# Editing a nanobody against an archaeal Lrp/AsnC protein

The target is an archaeal Lrp/AsnC ligand binding domain-containing protein.

Target sequence: MVLVYLLIRAEHGKIGIVRAQLDKLHEIIEVYEVFGRYDIIAKVETDSNKEFRRFIRNKIRVQEGIKSTEPIFVAEELDS

Starting nanobody, numbered sequentially along the chain: QVQLQESGGGLVQAGGSLRLSCAASGNISSINIVGWYRQAPGKERELVASISRRGSTKYADSVKGRFTISRDNAKNTVYLQMNSLKPEDTAVYYCAALRIVFGSSSGSRPEVDLYWGQGTQVTVSS

Predicted starting complex, target first:
Amino acid sequence: MVLVYLLIRAEHGKIGIVRAQLDKLHEIIEVYEVFGRYDIIAKVETDSNKEFRRFIRNKIRVQEGIKSTEPIFVAEELDS
Amino acid sequence: QVQLQESGGGLVQAGGSLRLSCAASGNISSINIVGWYRQAPGKERELVASISRRGSTKYADSVKGRFTISRDNAKNTVYLQMNSLKPEDTAVYYCAALRIVFGSSSGSRPEVDLYWGQGTQVTVSS
């Protein structure tokens, strides 16, 4: 089990569209529009690091409207 | 308003050990997850090890059994003990902290901040 918070910057005007497209993906457990230096945070779970790289390549990097992603691998879910 | 300062890097022969430190200062009340990441020339930054507030740890497969992450909450410092170093461990090592603050109201957008240290060079000679 691999848990990653994916920090996303979206193209201007595309935040809502990108969030909605990401929300459809089964690997994305939660997705939020956020304030700060990033536009979207997505909680991603995959079975392995290999499957995470495949997910990024096949489902994230093909999305229009994403300017950048920053993956943060974590040991457990963050507390609120 | 959070500063992370790495220390402990340097030049070491293969098979040697180093201990990296990451000290946090500033407004750290909401900081979760502190982890060590590394970036070798021409490669992407990768996770080395992470530790949660409750002490749960995660390691990259390439360092399991050789590296140990730990924390000292009184000093707001996270350590990475690196044993049995290999030339492949040569990289700049960064510590990172992720802050996520969820609002109390339904549907509110969280505030997210990511902090990186300046990095410390680790070079392992053969």
């Amino acid at each position: 089990m691999v848990l990653v918070y994916l920090l996303i910057r979206a193209e201007h005007g595309k935040i809502g569209i990108v969030r909605a497209q990401l929300d459809k993906l089964h690997e994305i457990i939660e997705v939020y529009e956020v304030f700060g230096r990033y536009d979207i945070i997505a909680k991603v779970e995959t079975d392995s690091n290999k499957e995470f790289r495949r997910f990024i390549r096949n489902k994230i990097r093909v999305q229009e409207g994403i300017k950048s992603t920053e993956p943060i691998f974590v040991a457990e879910e963050l507390d609120s | 308003q959070v500063q992370l300062q790495e220390s402990g890097g340097g030049l070491v022969q293969a098979g040697g050990s180093l201990r990296l430190s990451c000290a946090a200062s500033g407004n750290i009340s909401s900081i979760n997850i502190v982890g060590w990441y590394r970036q070798a020339p021409g490669k992407e930054r990768e996770l080395v090890a992470s530790i949660s507030r409750r002490g749960s740890t995660k390691y990259a497969d390439s360092v399991k059994g050789r590296f140990t992450i730990s924390r000292d909450n009184a000093k707001n410092t996270v350590y990475l003990q690196m044993n049995s170093l290999k030339p492949e461990d040569t990289a700049v090592y960064y510590c990172a902290a992720l802050r996520i603050v969820f609002g109390s109201s339904s549907g509110s957008r969280p505030e997210v901040d990511l902090y990186w240290g300046q990095g410390t060079q680790v070079t392992v000679s053969s």

All structures and binding outcomes here come from computation, not measurement.

## CDR2 and CDR3

The first mutant is Ser52→Asn + Arg54→Tyr + Val112→Asn. Ser52 hydrogen-bonds to target Glu76, which Arg54 grazes, while Val112 rests against target Val34 and Ile41 and pairs backbones with Phe35. Predicted affinity decreases sharply. No reliable complex emerges, possibly because a polar amide suits Val112's greasy site poorly, though the other edits may contribute.

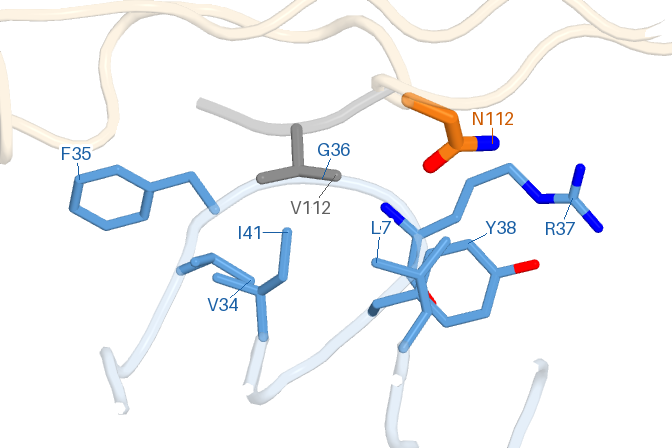
Val112→Asn overlaid on the earlier pose near target Val34, Phe35 and Ile41, with the old side chain gray, the new one orange and the target blue. Only one of the repeated predictions is pictured each time, with dashes for its possible hydrogen bonds; the description keeps to bonds found in a majority of the models.

Next comes Ile100→Thr + Phe102→Leu + Pro110→Ser. On the target, Ile100 touches Leu78, Phe102 touches Tyr32 and Ser80, and Pro110 lies against Tyr32 and Val34. The mutant scores far below the starting design and cannot be placed with confidence. Lost nonpolar surface and a floppier CDR3 are both plausible causes.

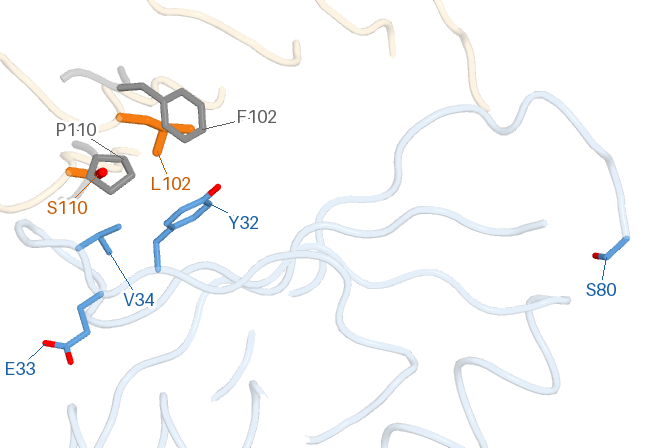
Pro110→Ser and Phe102→Leu beside target Tyr32, Val34 and Ser80.

## CDR1 and CDR3

Ile31→Phe + Ile33→Val + Ser106→Pro changes three residues with no consistent target contact. The combination is expected to help and becomes the baseline for further edits. Val33 now meets target Val74 and Leu78, and binder Ser56 and Lys58 gain contacts while Ser50 and Trp116 lose some. Phe31 and Pro106 stay off the target, so any contribution is probably through loop shape. No single edit can be credited.

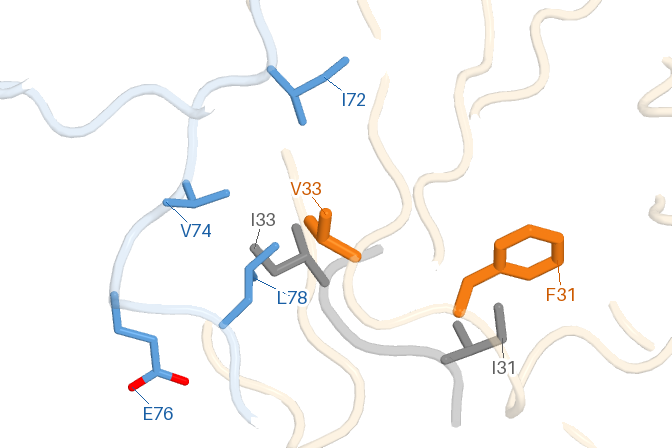
Ile33→Val and Ile31→Phe with target Ile72, Val74 and Leu78.

Leu98→Asp replaces a CDR3 side chain that now sits against Leu7 and Ile72 on the target's strands. The edit is predicted to be very harmful, leaving no dependable binding mode. Burying a carboxylate against hydrocarbon likely strips away its water without supplying a polar partner.

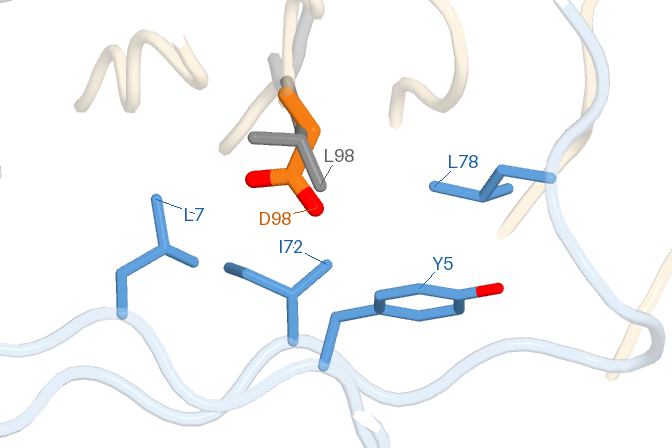
Leu98→Asp overlaid on the earlier pose near target Leu7 and Ile72.

## CDR3 along the target's strands and Phe35 loop

In Arg53→Asn + Pro110→Leu, the arginine only brushes target Asp79, while the proline contacts target Tyr32 and Val34 and hydrogen-bonds to the Phe35 backbone. The pair outperforms the baseline in silico, and both edits carry forward. Leu110 keeps Tyr32 and the backbone bond but loses Val34, and Asn53 has no steady partner. These contacts do not explain the gain.

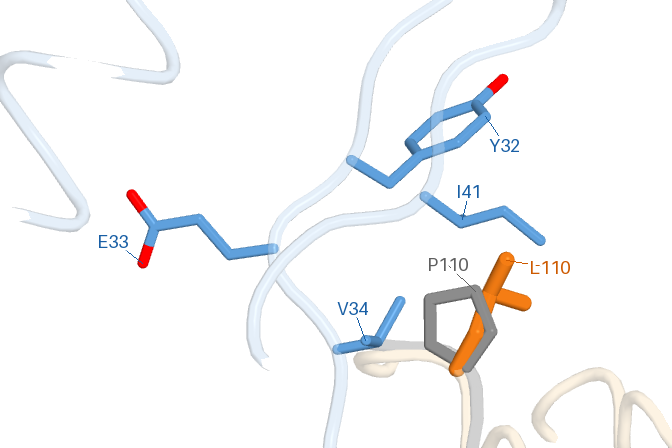
Pro110→Leu beside target Tyr32, Glu33 and Val34.

Leu110→Lys + Leu114→Phe alters that new leucine by target Tyr32 and another nestled among target Leu7, Tyr38, Glu70 and Ile72. Predicted affinity decreases steeply, and the binder's placement becomes uncertain. The ring may be too bulky for its site, or lysine may suit position 110 poorly.

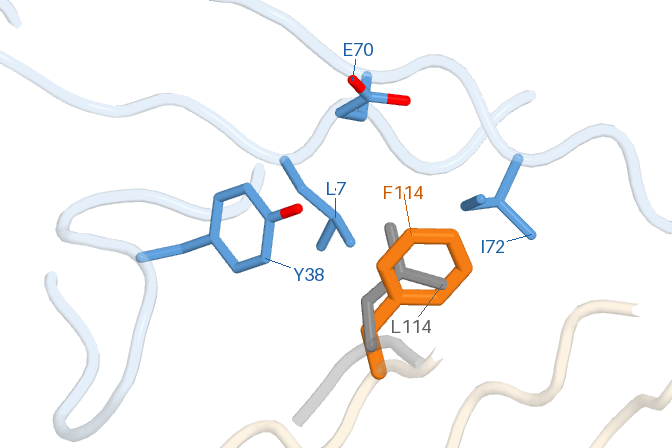
Leu114→Phe among target Leu7, Tyr38, Glu70 and Ile72.

Leu110→Pro alone reverts the residue lying against target Tyr32. Predicted affinity increases, making this the baseline. Proline regains target Val34 and keeps the Phe35 bond, and its ring may hold the loop ready for backbone pairing. The earlier paired gain therefore seems to come from Asn53.

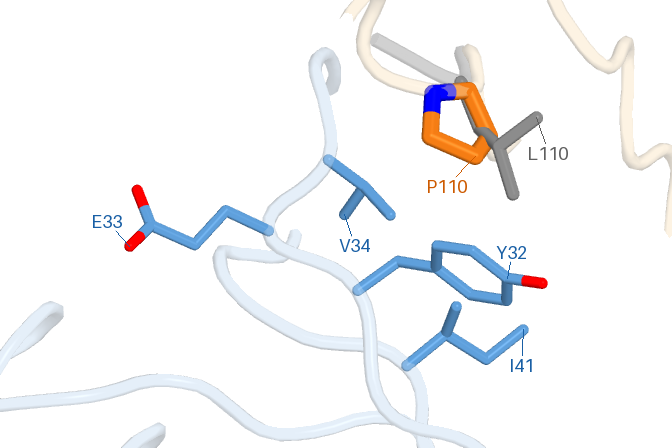
Leu110→Pro beside target Tyr32, Val34 and Ile41.

Val33→Ile + Leu98→Met + Leu114→Arg edits the contact with target Val74 and Leu78, plus both leucines covering target Leu7 and Ile72. The mutant badly underperforms in silico, with no trustworthy complex. Arginine's charge in a largely nonpolar site is a likely culprit, even with target Glu70 nearby, but it is not tested alone.

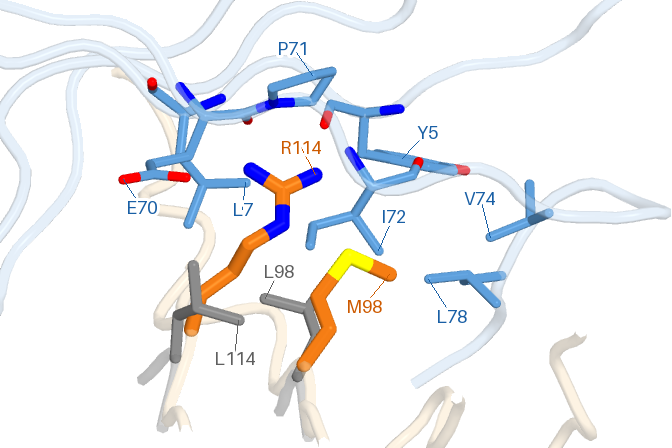
Leu114→Arg and Leu98→Met overlaid on the earlier pose near target Leu7, Glu70 and Ile72.

The next mutant is Ser50→Arg + Arg109→Ser + Val112→Trp. On the target, Ser50 bonds to the Phe73 backbone, Arg109 forms a salt bridge with Glu33, and Val112 fits against Leu7, Val34 and Ile41. These edits are expected to hurt greatly. No clear binding geometry remains, perhaps because two large side chains crowd the interface just as the salt bridge disappears.

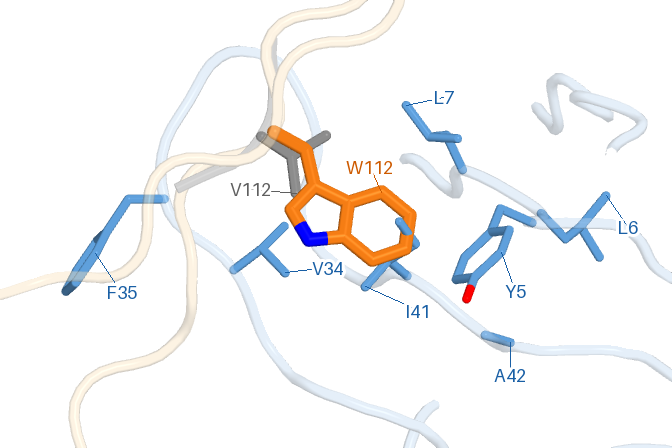
Val112→Trp overlaid on the earlier pose near target Leu7, Val34 and Ile41.

Leu98→Pro returns to the leucine facing target Leu7 and Ile72. It scores far below the baseline and yields no convincing complex. Proline is nonpolar but short, and it restricts the backbone. Together with the aspartate result, this suggests the site needs leucine's hydrophobic reach.

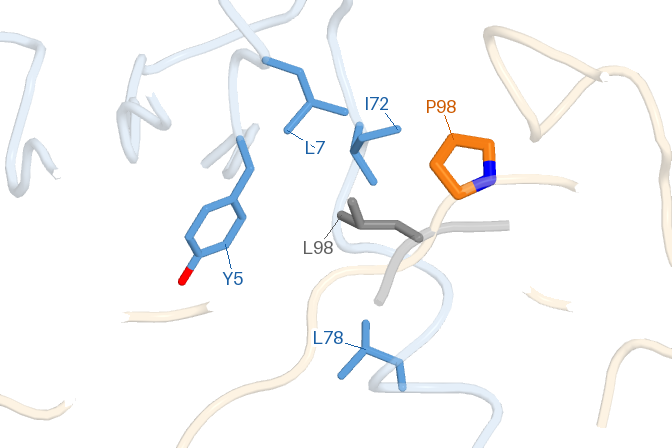
Leu98→Pro with target Tyr5, Leu7 and Ile72.

In Ile100→Val + Leu114→Gln + Tyr115→Phe, the isoleucine currently touches target Tyr5 and Ile41, the leucine fills its site by target Leu7 and Tyr38, and the tyrosine skims target Arg37. The set is predicted to be strongly harmful. Gln114 hydrogen-bonds to target Glu70 but gives up leucine's packing, Val100 hardly reaches Ile41, and Phe115 makes no lasting contact. One new hydrogen bond apparently cannot repay the lost packing.

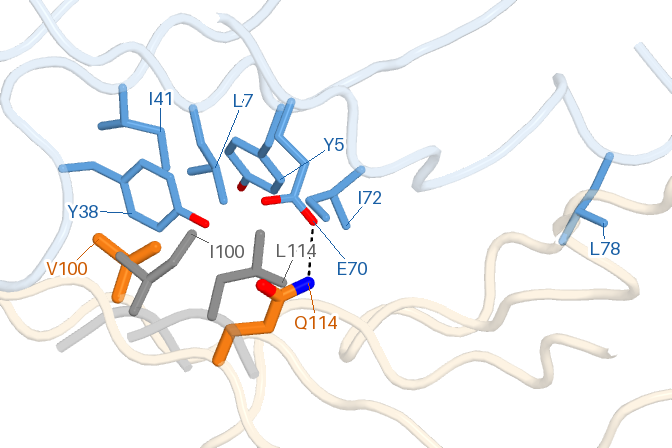
Leu114→Gln and Ile100→Val with target Tyr5, Leu7, Ile41 and Glu70.

## The target's tail and neighboring strands

Ser56→Tyr + Ile100→Leu changes a hydrogen-bond partner of target Glu76 and the isoleucine against target Tyr5 and Ile41. Predicted affinity decreases markedly. Tyr56 still touches Glu76 but loses the bond, and Leu100 keeps only Ile41. Shape seems to matter even when a hydroxyl or hydrophobic character is preserved.

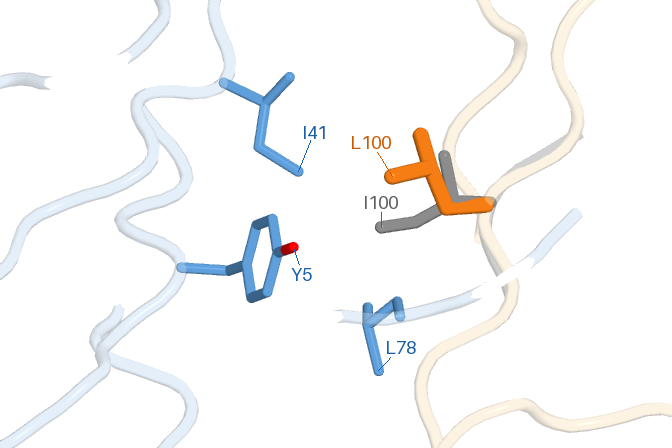
Ile100→Leu with target Tyr5, Ile41 and Leu78.

Ser52→Thr + Asn53→Arg + Glu111→Val replaces a serine now barely reaching target Glu76, an asparagine without a steady partner, and a glutamate against target Phe35. This mutant scores above the baseline and replaces it. Thr52 packs against Glu76 and hydrogen-bonds to it, Arg53 grazes target Asp79 and Ser80, and Val111 keeps Phe35. A better-placed hydroxyl, positive charge near the acidic tail and a nonpolar neighbor for the ring could each contribute.

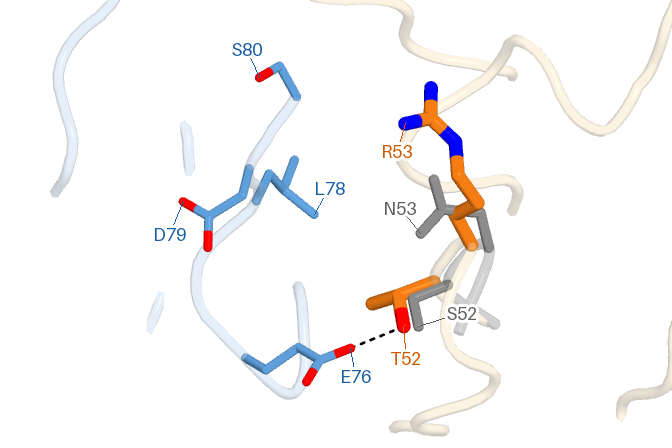
Ser52→Thr and Asn53→Arg near target Glu76, Asp79 and Ser80.

Val112→Ala shortens the side chain touching target Leu7, Val34 and Ile41. It is predicted to be harmless but no improvement, so valine stays. Alanine retains Val34 and the backbone bond to target Phe35, and binder Asp113 gains a bond to the backbone of target Arg37. Those bonds may make up for the reduced packing.

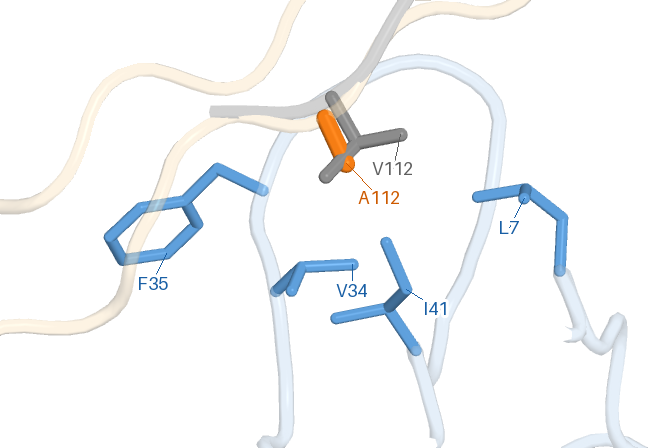
Val112→Ala with target Leu7, Val34, Phe35 and Ile41.

Val33→Ser puts a hydroxyl where valine meets target Val74 and Leu78. It underperforms the baseline in silico. Ser33 touches target Phe73 and bonds to the Val74 backbone, but the binder shifts, and its framework Arg45 loses a salt bridge to target Glu70. Valine's nonpolar contact probably helps keep the interface aligned.

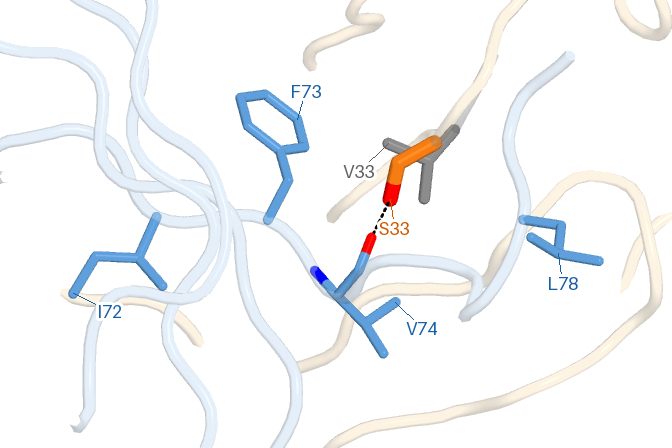
Val33→Ser beside target Phe73, Val74 and Leu78.

Leu98→Ser + Phe102→Met + Pro110→Leu edits residues touching, respectively, target Leu7 and Ile72, Asp79 and Ser80, and Tyr32 and Val34. The combination is expected to hurt severely, and no confident placement results. Losing Leu98 is the likeliest cause given the single edits there, and leucine at 110 has already scored below proline.

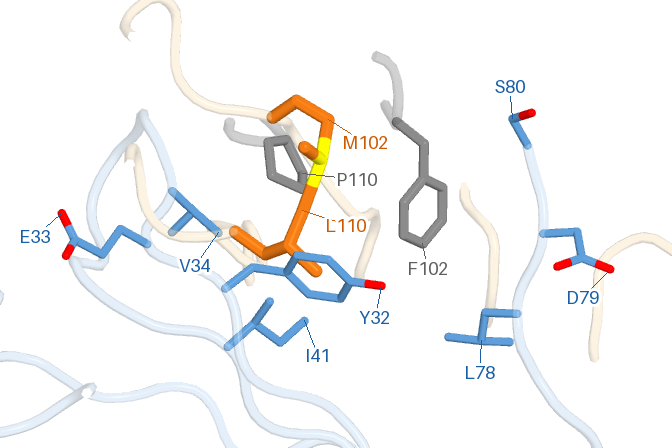
Pro110→Leu and Phe102→Met overlaid on the earlier pose near target Tyr32, Val34, Asp79 and Ser80.

## The whole interface

The best design carries Ile31→Phe + Ile33→Val + Ser52→Thr + Ser106→Pro + Glu111→Val. It scores far above the start and has a confidently predicted interface.

Final sequence: QVQLQESGGGLVQAGGSLRLSCAASGNISSFNVVGWYRQAPGKERELVASITRRGSTKYADSVKGRFTISRDNAKNTVYLQMNSLKPEDTAVYYCAALRIVFGSSPGSRPVVDLYWGQGTQVTVSS

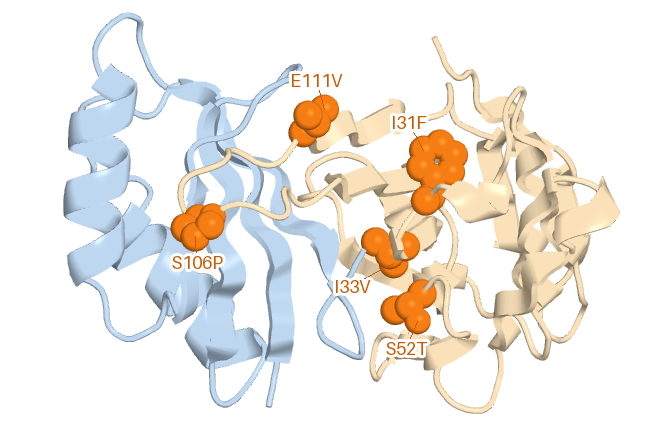
The final complex, with the target pale blue, the binder pale orange and side chains that differ from the start as orange spheres.

The predictions favor well-fitted aliphatic side chains over the target's strands: binder Leu98 and Leu114 against target Leu7 and Ile72, and Ile100 against target Tyr5 and Ile41. For backbone pairing with target Phe35, they favor proline at binder position 110 and a small nonpolar residue, valine or alanine, at 112. Nearby, Arg109 supplies a salt bridge to target Glu33.

Along the tail, they favor binder Val33 against target Val74 and Leu78, and short hydroxyl side chains at 52 and 56 for target Glu76. They disfavor charged or polar residues at the hydrophobic anchors, proline at 98 and, on the evidence of combined edits only, bulky rings at 112 or 114. Trading nonpolar packing for a new hydrogen bond is expected to hurt on this surface.